# Binding a strand edge and its neighbouring helix with a nanobody

The edge of a β-strand offers backbone hydrogen bonds, but water can satisfy those too. A binder must line up with the strand while fitting the nearby side chains, covering the nonpolar ones without burying an unpaired charge. This was the problem posed by the Asp23/Gls24 family envelope stress response protein of Metamycoplasma salivarium, at a site where a strand runs beside a helix.

Target sequence: MEIEKLNEILISTIKTIAGIVEIRTINDEKLIVEYVKNNKSVVNIKLGIVLLTNAYAKTIVEELHQQISYCLAKLNIKIKVLDVYIKGTR

Starting nanobody sequence: EVQLVESGGGLVQAGGSLRLFCAASGFKLDNKGFAWLRQAPGKRREWVALISNPHLRIYADSVKDRFTISRDNAKNTVSLQMNSLKPEDTAIYFCARYFFFDFDLWGQGTQVTVSS

Folding the sequences together gives this model.
Amino acid sequence: MEIEKLNEILISTIKTIAGIVEIRTINDEKLIVEYVKNNKSVVNIKLGIVLLTNAYAKTIVEELHQQISYCLAKLNIKIKVLDVYIKGTR
Amino acid sequence: EVQLVESGGGLVQAGGSLRLFCAASGFKLDNKGFAWLRQAPGKRREWVALISNPHLRIYADSVKDRFTISRDNAKNTVSLQMNSLKPEDTAIYFCARYFFFDFDLWGQGTQVTVSS
């Protein structure tokens, strides 16, 4: 699957997660998705977000990880590493 | 009995690199979360990086693209690779275990000093 389509699917999913206020730009893109070397069924993801509150940052990010993992599993894609950068709150 | 011990701190020039290590003893890393935090003189302790499991890492924006947290369950260690160091990174760095909504086990810290 093309990276641009994966980006669209992931952004759509991330927007549904309670506690995430904004997806912050990384290198002029909202998130970075890359296939693992020579493996089109495994990806690495880098994502910047703004949270409603720091108090639940770990819980919100763990739900984020579960939701996008579930979404990608329907496409037979697994996440090797998800890196999340907390750009701020509100 | 159970403890975390940090090492790898020291004096480095700005732009340089250091790698910190956190050795766990008396328990296995398993599925537990771990973090690096730091405290500069006269400042509050702040978290820097957290690794929830081998697949999920969370970073403060101030260390984006410069620091990398990792874990090695076989060696029972957590590490922090610090690149492009700045004088503002000068602090005592602590390794901590994350349990529920708080850090329940702390190391004694290792000093990192970045000179211009």

Nothing was measured at the bench: all structures and binding effects here were computed. Numbering is sequential along each chain and follows no antibody scheme.

In the starting model, the binder's second complementarity-determining region (CDR2) and adjoining framework paired with the backbone of target Leu82, Val84 and Ile86. Other binder contacts reached the target helix carrying Lys58, Val61, Glu62 and His65. Each candidate was made from the running best, initially this starting design, and every substitution was in the binder.

## p.Asn53Tyr/p.Leu56Asn

In CDR2, Asn53 grazed target His65, while Leu56 nestled among target Val61, Glu62, His65 and Leu82. When this pair of substitutions was evaluated, the result was a far looser predicted binder than the running best, and it was dropped. No reliable pose emerged. Asparagine is close to leucine in size, but its amide probably suited this partly nonpolar pocket poorly.

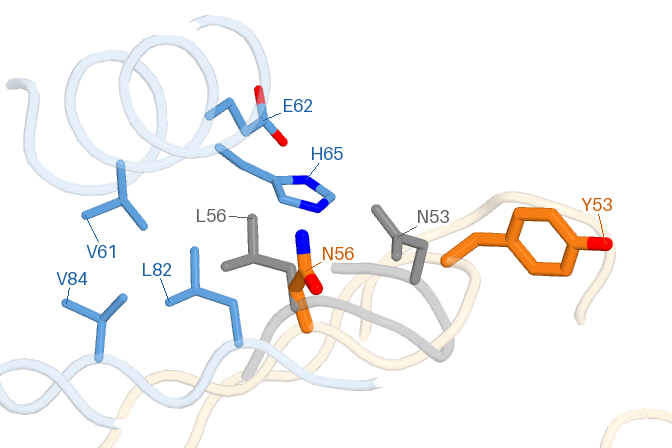
The p.Leu56Asn/p.Asn53Tyr variant laid onto the earlier pose, with old side chains gray, new ones orange, and target Val61, Glu62, His65, Leu82 and Val84 blue. These views use one predicted model apiece and draw its polar contacts as dashes; some don't hold up in repeat predictions, and the text doesn't count them.

## p.Leu56Glu/p.Tyr98Trp

Leu56 in that pocket became an acid, and CDR3 Tyr98, which lay against target Lys58, became tryptophan. According to the prediction, these substitutions made the binder far worse at holding the target, and neither was kept. The complex could not be modelled with confidence. A carboxylate at position 56 would plausibly have been costly to bury and repelled by target Glu62.

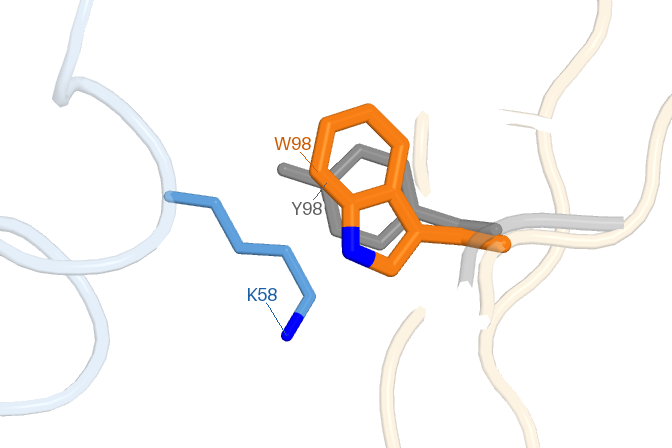
The p.Tyr98Trp substitution laid onto the earlier pose, beside target Lys58.

## p.Leu56Val/p.Tyr59Lys

Here Leu56 was shortened, and lysine replaced CDR2 Tyr59, which touched target Asp83 and Tyr85 and paired with the backbone of target Val84 and Ile86. For this combination, predicted binding was about steady, and the running best stood.

Val56 still reached target His65 and Leu82, suggesting that a smaller aliphatic group could serve. Lys59 kept the backbone bonds, which need no aromatic ring, and the contact with target Tyr85. Binder Asp61 lost its backbone bond to target Ile86.

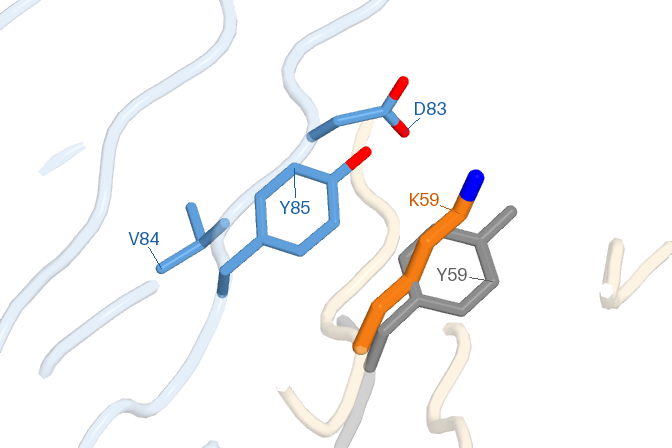
The p.Tyr59Lys substitution beside target Asp83, Val84 and Tyr85.

## p.Asn53Asp/p.Pro54Ile/p.His55Gln/p.Tyr98Leu

Binder Asn53 brushed target His65, and Pro54 brushed target Lys80 and Val81. Their neighbour His55 hydrogen-bonded to the backbone of target Lys80 and Leu82, while Tyr98 met target Lys58. The computed effect of replacing all four was unfavorable, so the candidate was set aside. With no trustworthy pose, the loss could not be traced to a contact.

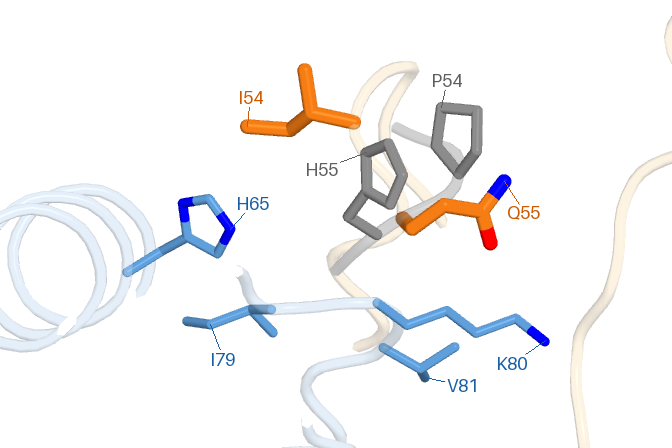
The p.His55Gln/p.Pro54Ile substitutions with target His65, Ile79, Lys80 and Val81.

## p.Gly33Ser/p.Ser52Ile/p.His55Glu

Gly33 in CDR1 had no lasting contact, Ser52 in CDR2 hydrogen-bonded to target Glu62, and His55 held the backbone of target Lys80 and Leu82. Introducing these substitutions raised predicted binding, and the candidate became the running best.

Ser33 and Ile52 both met target Lys58, and Ile52 also leaned on target Glu62. Glu55 kept the backbone bond to target Leu82 and lay against target Lys80, while framework Asp65 gained a salt bridge to target Lys46. Covering the hydrocarbon stems of charged side chains may have helped, as may placing an acid near a lysine, but no substitution was tested alone.

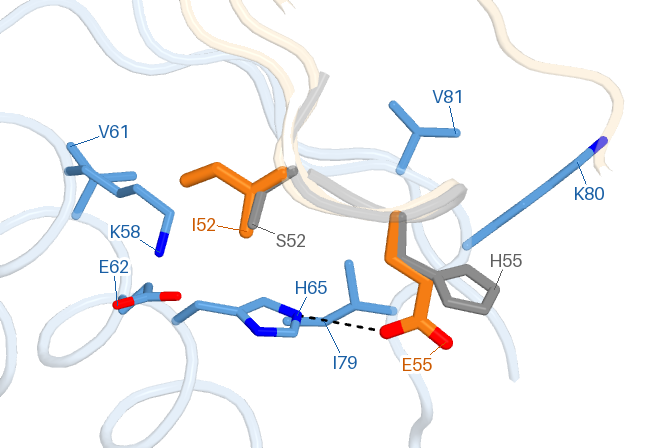
The p.His55Glu/p.Ser52Ile substitutions among target residues including Lys58, Glu62, His65 and Lys80.

## p.Leu50Tyr/p.Ile52Tyr/p.Ile58Leu/p.Phe101Ile

In CDR2, Leu50 skimmed target Lys58, Ile52 covered target Lys58 and Glu62, and Ile58 sat against target Val61, Val84 and Ile86. CDR3 Phe101 rested on target Tyr56. On evaluation, this set gave a far looser predicted binder than the running best and was discarded.

Tyr50 contacted target Lys58 and hydrogen-bonded to target Glu62, which Tyr52 now scarcely reached. Leu58 lost target Ile86, and Ile101 had no stable partner. Two new rings may have been too bulky beside the helix, outweighing the added hydrogen bond.

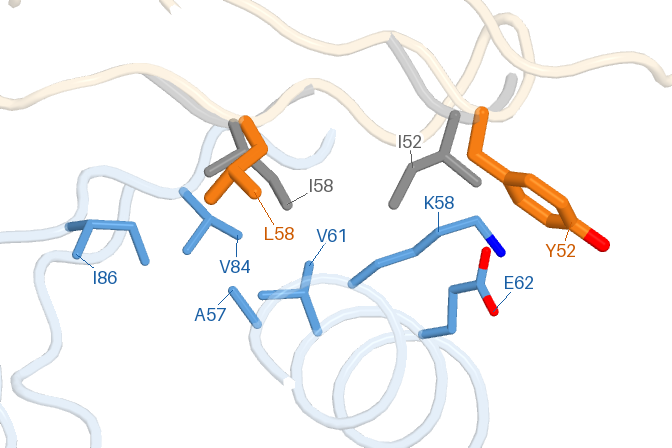
The p.Ile58Leu/p.Ile52Tyr substitutions near target Lys58, Val61, Glu62, Val84 and Ile86.

## p.Pro54Tyr/p.Leu56His/p.Tyr98Glu

Binder Pro54 lightly touched target Lys80 and Val81, Leu56 filled its pocket between helix and strand, and Tyr98 contacted target Lys58. According to the prediction, replacing them made the binder much worse at holding the target, so the running best remained. No dependable pose was found. A polar ring in the leucine pocket was a plausible cause, and an acid at position 98 did not rescue the candidate.

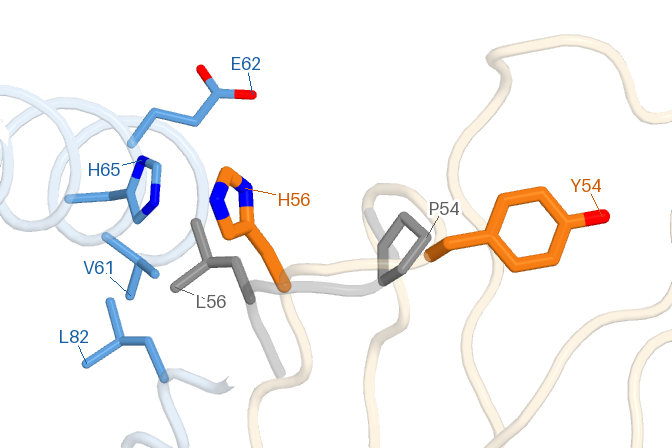
The p.Leu56His/p.Pro54Tyr substitutions with target Val61, Glu62, His65 and Leu82.

## p.Ile52Leu/p.Ile58Val/p.Phe101Leu

These substitutions changed Ile52, on target Lys58 and Glu62; Ile58, on target Val61, Val84 and Ile86; and Phe101, on target Tyr56. For the trio, modelled binding was essentially steady, and it was not adopted.

Leu52 retained target Lys58, Val58 retained target Val61 and Ile86, and Leu101 made no persistent contact. Positions 52 and 58 apparently allowed some variety in aliphatic shape, and the contact with target Tyr56 seemed dispensable.

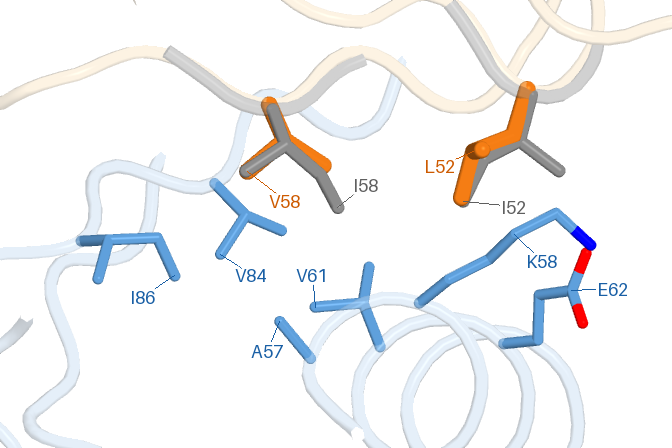
The p.Ile58Val/p.Ile52Leu substitutions near target Lys58, Val61, Glu62, Val84 and Ile86.

## p.Glu55Ser/p.Tyr98Trp

Binder Glu55 lay on target Lys80 and paired with target Leu82, while Tyr98 lay on target Lys58. The predicted effect of these substitutions was roughly null, leaving the running best in place.

Ser55 kept only the backbone bond, Trp98 still met target Lys58, and binder Phe101 left target Tyr56. The glutamate side chain thus seemed inessential. Tolerance of tryptophan here also pointed to p.Leu56Glu as the likelier problem in the second candidate.

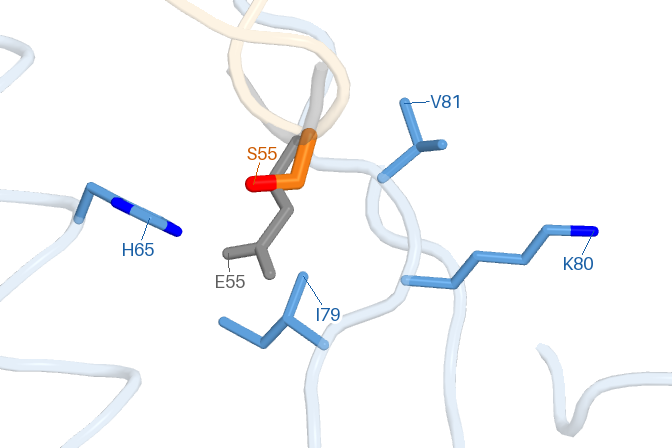
The p.Glu55Ser substitution with target His65, Ile79, Lys80 and Val81.

## p.Pro54Asp/p.Ile58Leu

Binder Pro54 sat at the fringe of target Lys80 and Val81, and Ile58 against target Val61, Val84 and Ile86. Introducing this pair was predicted to raise binding, and it was carried forward as the running best.

Asp54 remained marginal, and Leu58 kept only target Val61. Binder Glu55 gained target His65, and binder Asp65 traded its salt bridge for contact with target Tyr85. Binder Lys64 and Phe101 lost target Tyr85 and Tyr56, respectively. These contacts did not readily explain the gain, although Asp54 may have been attracted to target Lys80 from a distance.

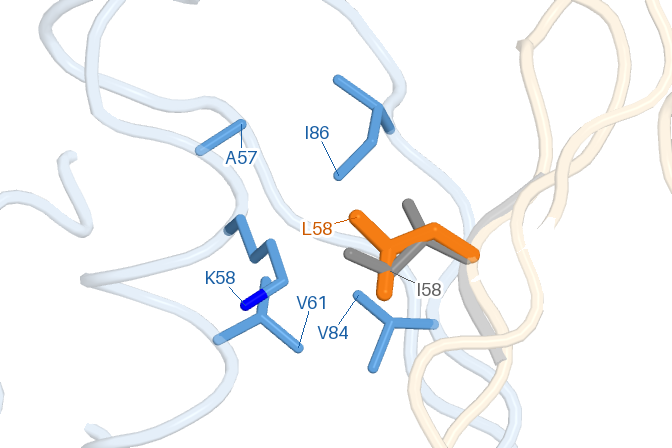
The p.Ile58Leu substitution with target Ala57, Lys58, Val61, Val84 and Ile86.

## p.Ser33Asp/p.Phe99Val/p.Phe100Asn/p.Phe101Tyr

By now, Ser33 only grazed target Lys58. In CDR3, Phe99 and Phe100 had no stable target contacts, and Phe101 brushed target Thr59. The candidate with all four replaced was evaluated as a looser predicted binder than the running best and was not kept.

Asp33 formed a salt bridge with target Lys58, the CDR3 replacements gained nothing, and binder Asp65 lost target Tyr85. Exposed salt bridges often barely repay their desolvation cost, and Phe99 and Phe100 may have supported the loop's shape.

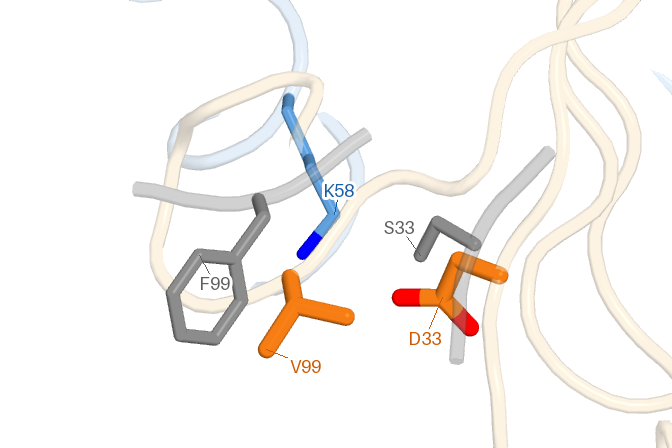
The p.Ser33Asp/p.Phe99Val substitutions with target Lys58.

## p.Asp54Phe/p.Arg57Ser/p.Tyr59Ser/p.Tyr98Met

CDR2 Arg57 touched target Val81, paired with target Leu82 and Val84, and formed a salt bridge with target Asp83. Tyr59 continued the pairing and covered target Asp83 and Tyr85, Asp54 skirted target Lys80 and Val81, and Tyr98 met target Lys58. For these substitutions, predicted binding was far lower, and they were dropped.

The binder could not be placed reliably. Serine can make the same backbone bonds, so lost side-chain support along the strand was a reasonable suspect.

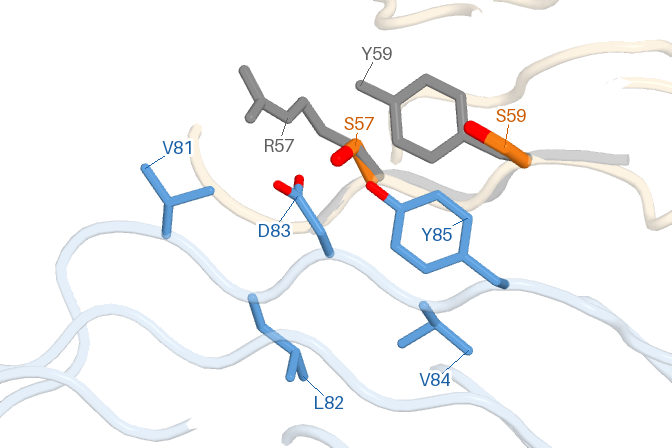
The p.Arg57Ser/p.Tyr59Ser substitutions along target Val81 through Tyr85.

## p.Leu56Phe/p.Phe101His

Binder Leu56 still contacted target Val61, Glu62, His65 and Leu82, whereas Phe101 hardly reached target Thr59. The computed effect of this pair was strongly unfavorable, and the running best stood. No convincing pose resulted. Since position 101 had tolerated leucine, the likelier cause was position 56, where phenylalanine may have been too large and rigid despite being nonpolar.

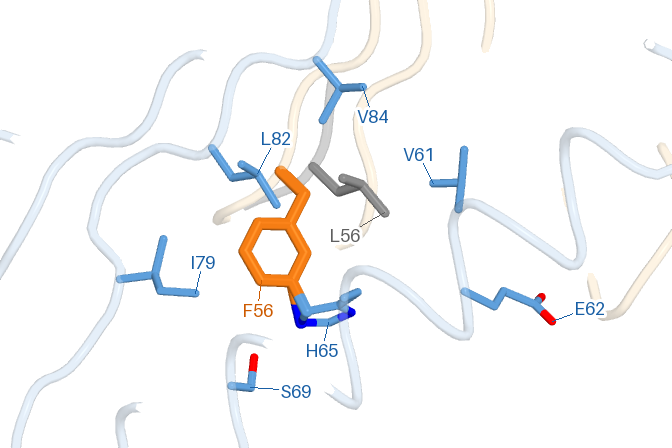
The p.Leu56Phe substitution among target residues including Val61, Glu62, His65 and Leu82.

## p.Asn31Asp/p.Asn53Ser/p.Phe101Tyr/p.Phe103Tyr

Asn31 in CDR1, Asn53 in CDR2 and Phe103 in CDR3 had no persistent target contacts at this stage, and Phe101 skimmed target Thr59. Introducing these substitutions raised predicted binding, giving a new running best.

Of the new residues, only Tyr101 reached the target, lightly touching its Ala55, Tyr56 and Thr59. Binder Asp65 left target Tyr85 and regained its salt bridge to target Lys46. Binder Lys64 returned to target Tyr85, though near the like charge of target Lys87, and binder Glu55 lost target His65. The benefit may have been indirect, since no contact clearly accounted for it.

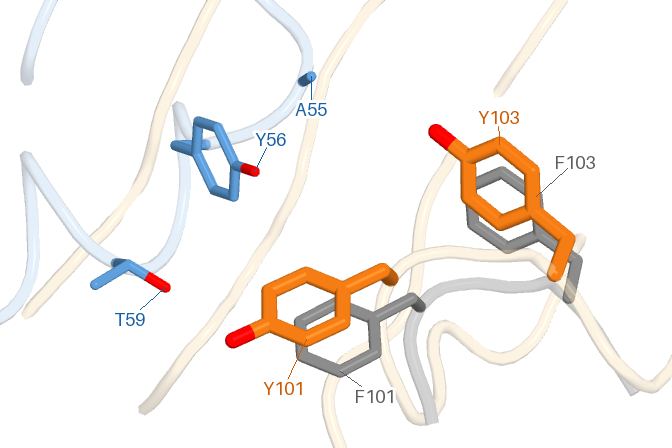
The p.Phe101Tyr/p.Phe103Tyr substitutions with target Ala55, Tyr56 and Thr59.

## p.Leu29Val/p.Phe34Ile

Neither Leu29 nor Phe34, both in CDR1, consistently touched the target. According to the prediction, replacing them made the binder no better or worse at holding it, and the pair was not retained. The new side chains also stayed clear of the interface. Binder Ser33 gained a hydrogen bond to target Lys58 without evident benefit.

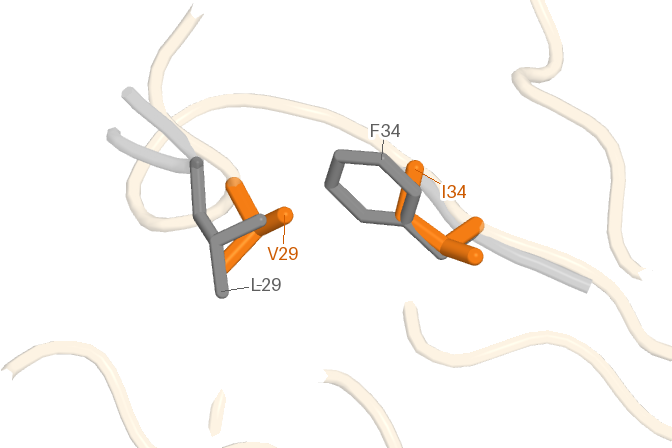
The p.Leu29Val/p.Phe34Ile substitutions, with no target residue near enough to draw.

## p.Glu55Val/p.Arg57Tyr/p.Leu58Tyr

Binder Glu55 and Arg57 paired with the target strand, Arg57 also engaged target Val81 and Asp83, and Leu58 touched target Val61. For this set, modelled binding was far lower, and it was rejected. The pose was uncertain, but losing the salt bridge and crowding a ring against the helix could both have disturbed the pairing.

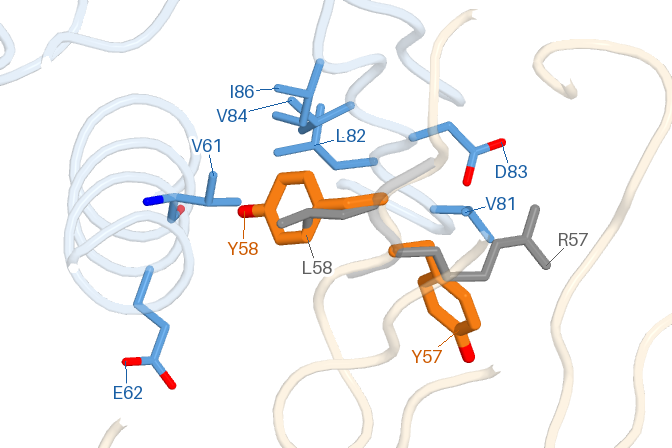
The p.Leu58Tyr/p.Arg57Tyr substitutions laid onto the earlier pose, near target Val61, Val81, Asp83, Val84 and Ile86.

## What this target wants from a binder

The overall best design combined p.Gly33Ser/p.Ser52Ile/p.His55Glu, p.Pro54Asp/p.Ile58Leu and p.Asn31Asp/p.Asn53Ser/p.Phe101Tyr/p.Phe103Tyr. Its predicted binding was far better than that of the start, and its interface was modelled with confidence.

Final sequence: EVQLVESGGGLVQAGGSLRLFCAASGFKLDDKSFAWLRQAPGKRREWVALIISDELRLYADSVKDRFTISRDNAKNTVSLQMNSLKPEDTAIYFCARYFFYDYDLWGQGTQVTVSS

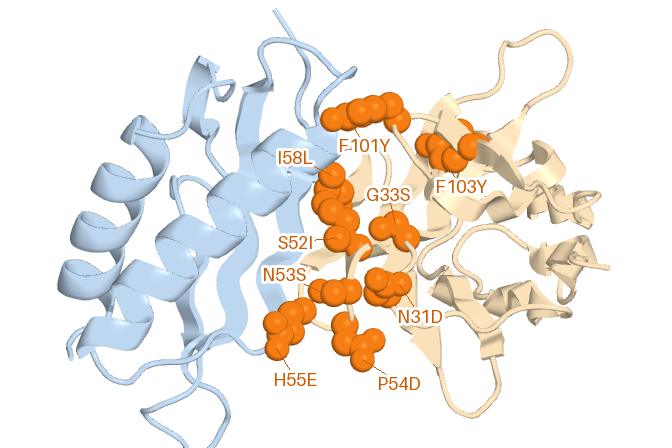
The whole final complex, with the target pale blue, the binder pale orange, and side chains that differ from the start shown as orange spheres.

The predictions favored a binder that extended the target's sheet, pairing its positions 55, 57, 59 and 61 with target Leu82, Val84 and Ile86. Binder Arg57, bridging to target Asp83, appeared worth preserving, whereas position 55 accepted serine and position 59 lysine. Framework Trp47, Asp61, Lys64 and Asp65 met target Ile86, Lys87, Tyr85 and Lys46, respectively, but were never varied.

Facing the helix, the predictions favored moderate aliphatic side chains on the binder: isoleucine or leucine at 52, leucine or valine at 56, and leucine at 58, where isoleucine and valine also served. Tyrosine or tryptophan at 98 suited target Lys58.

They disfavored candidates with polar, charged or aromatic residues at 56, tyrosine at 52 or 58, or a replacement for Arg57. Because substitutions always came in groups, these preferences remain inferences. Overall, the predictions favored preserving the strand pairing and its adjacent aliphatic packing over adding an isolated hydrogen bond or salt bridge.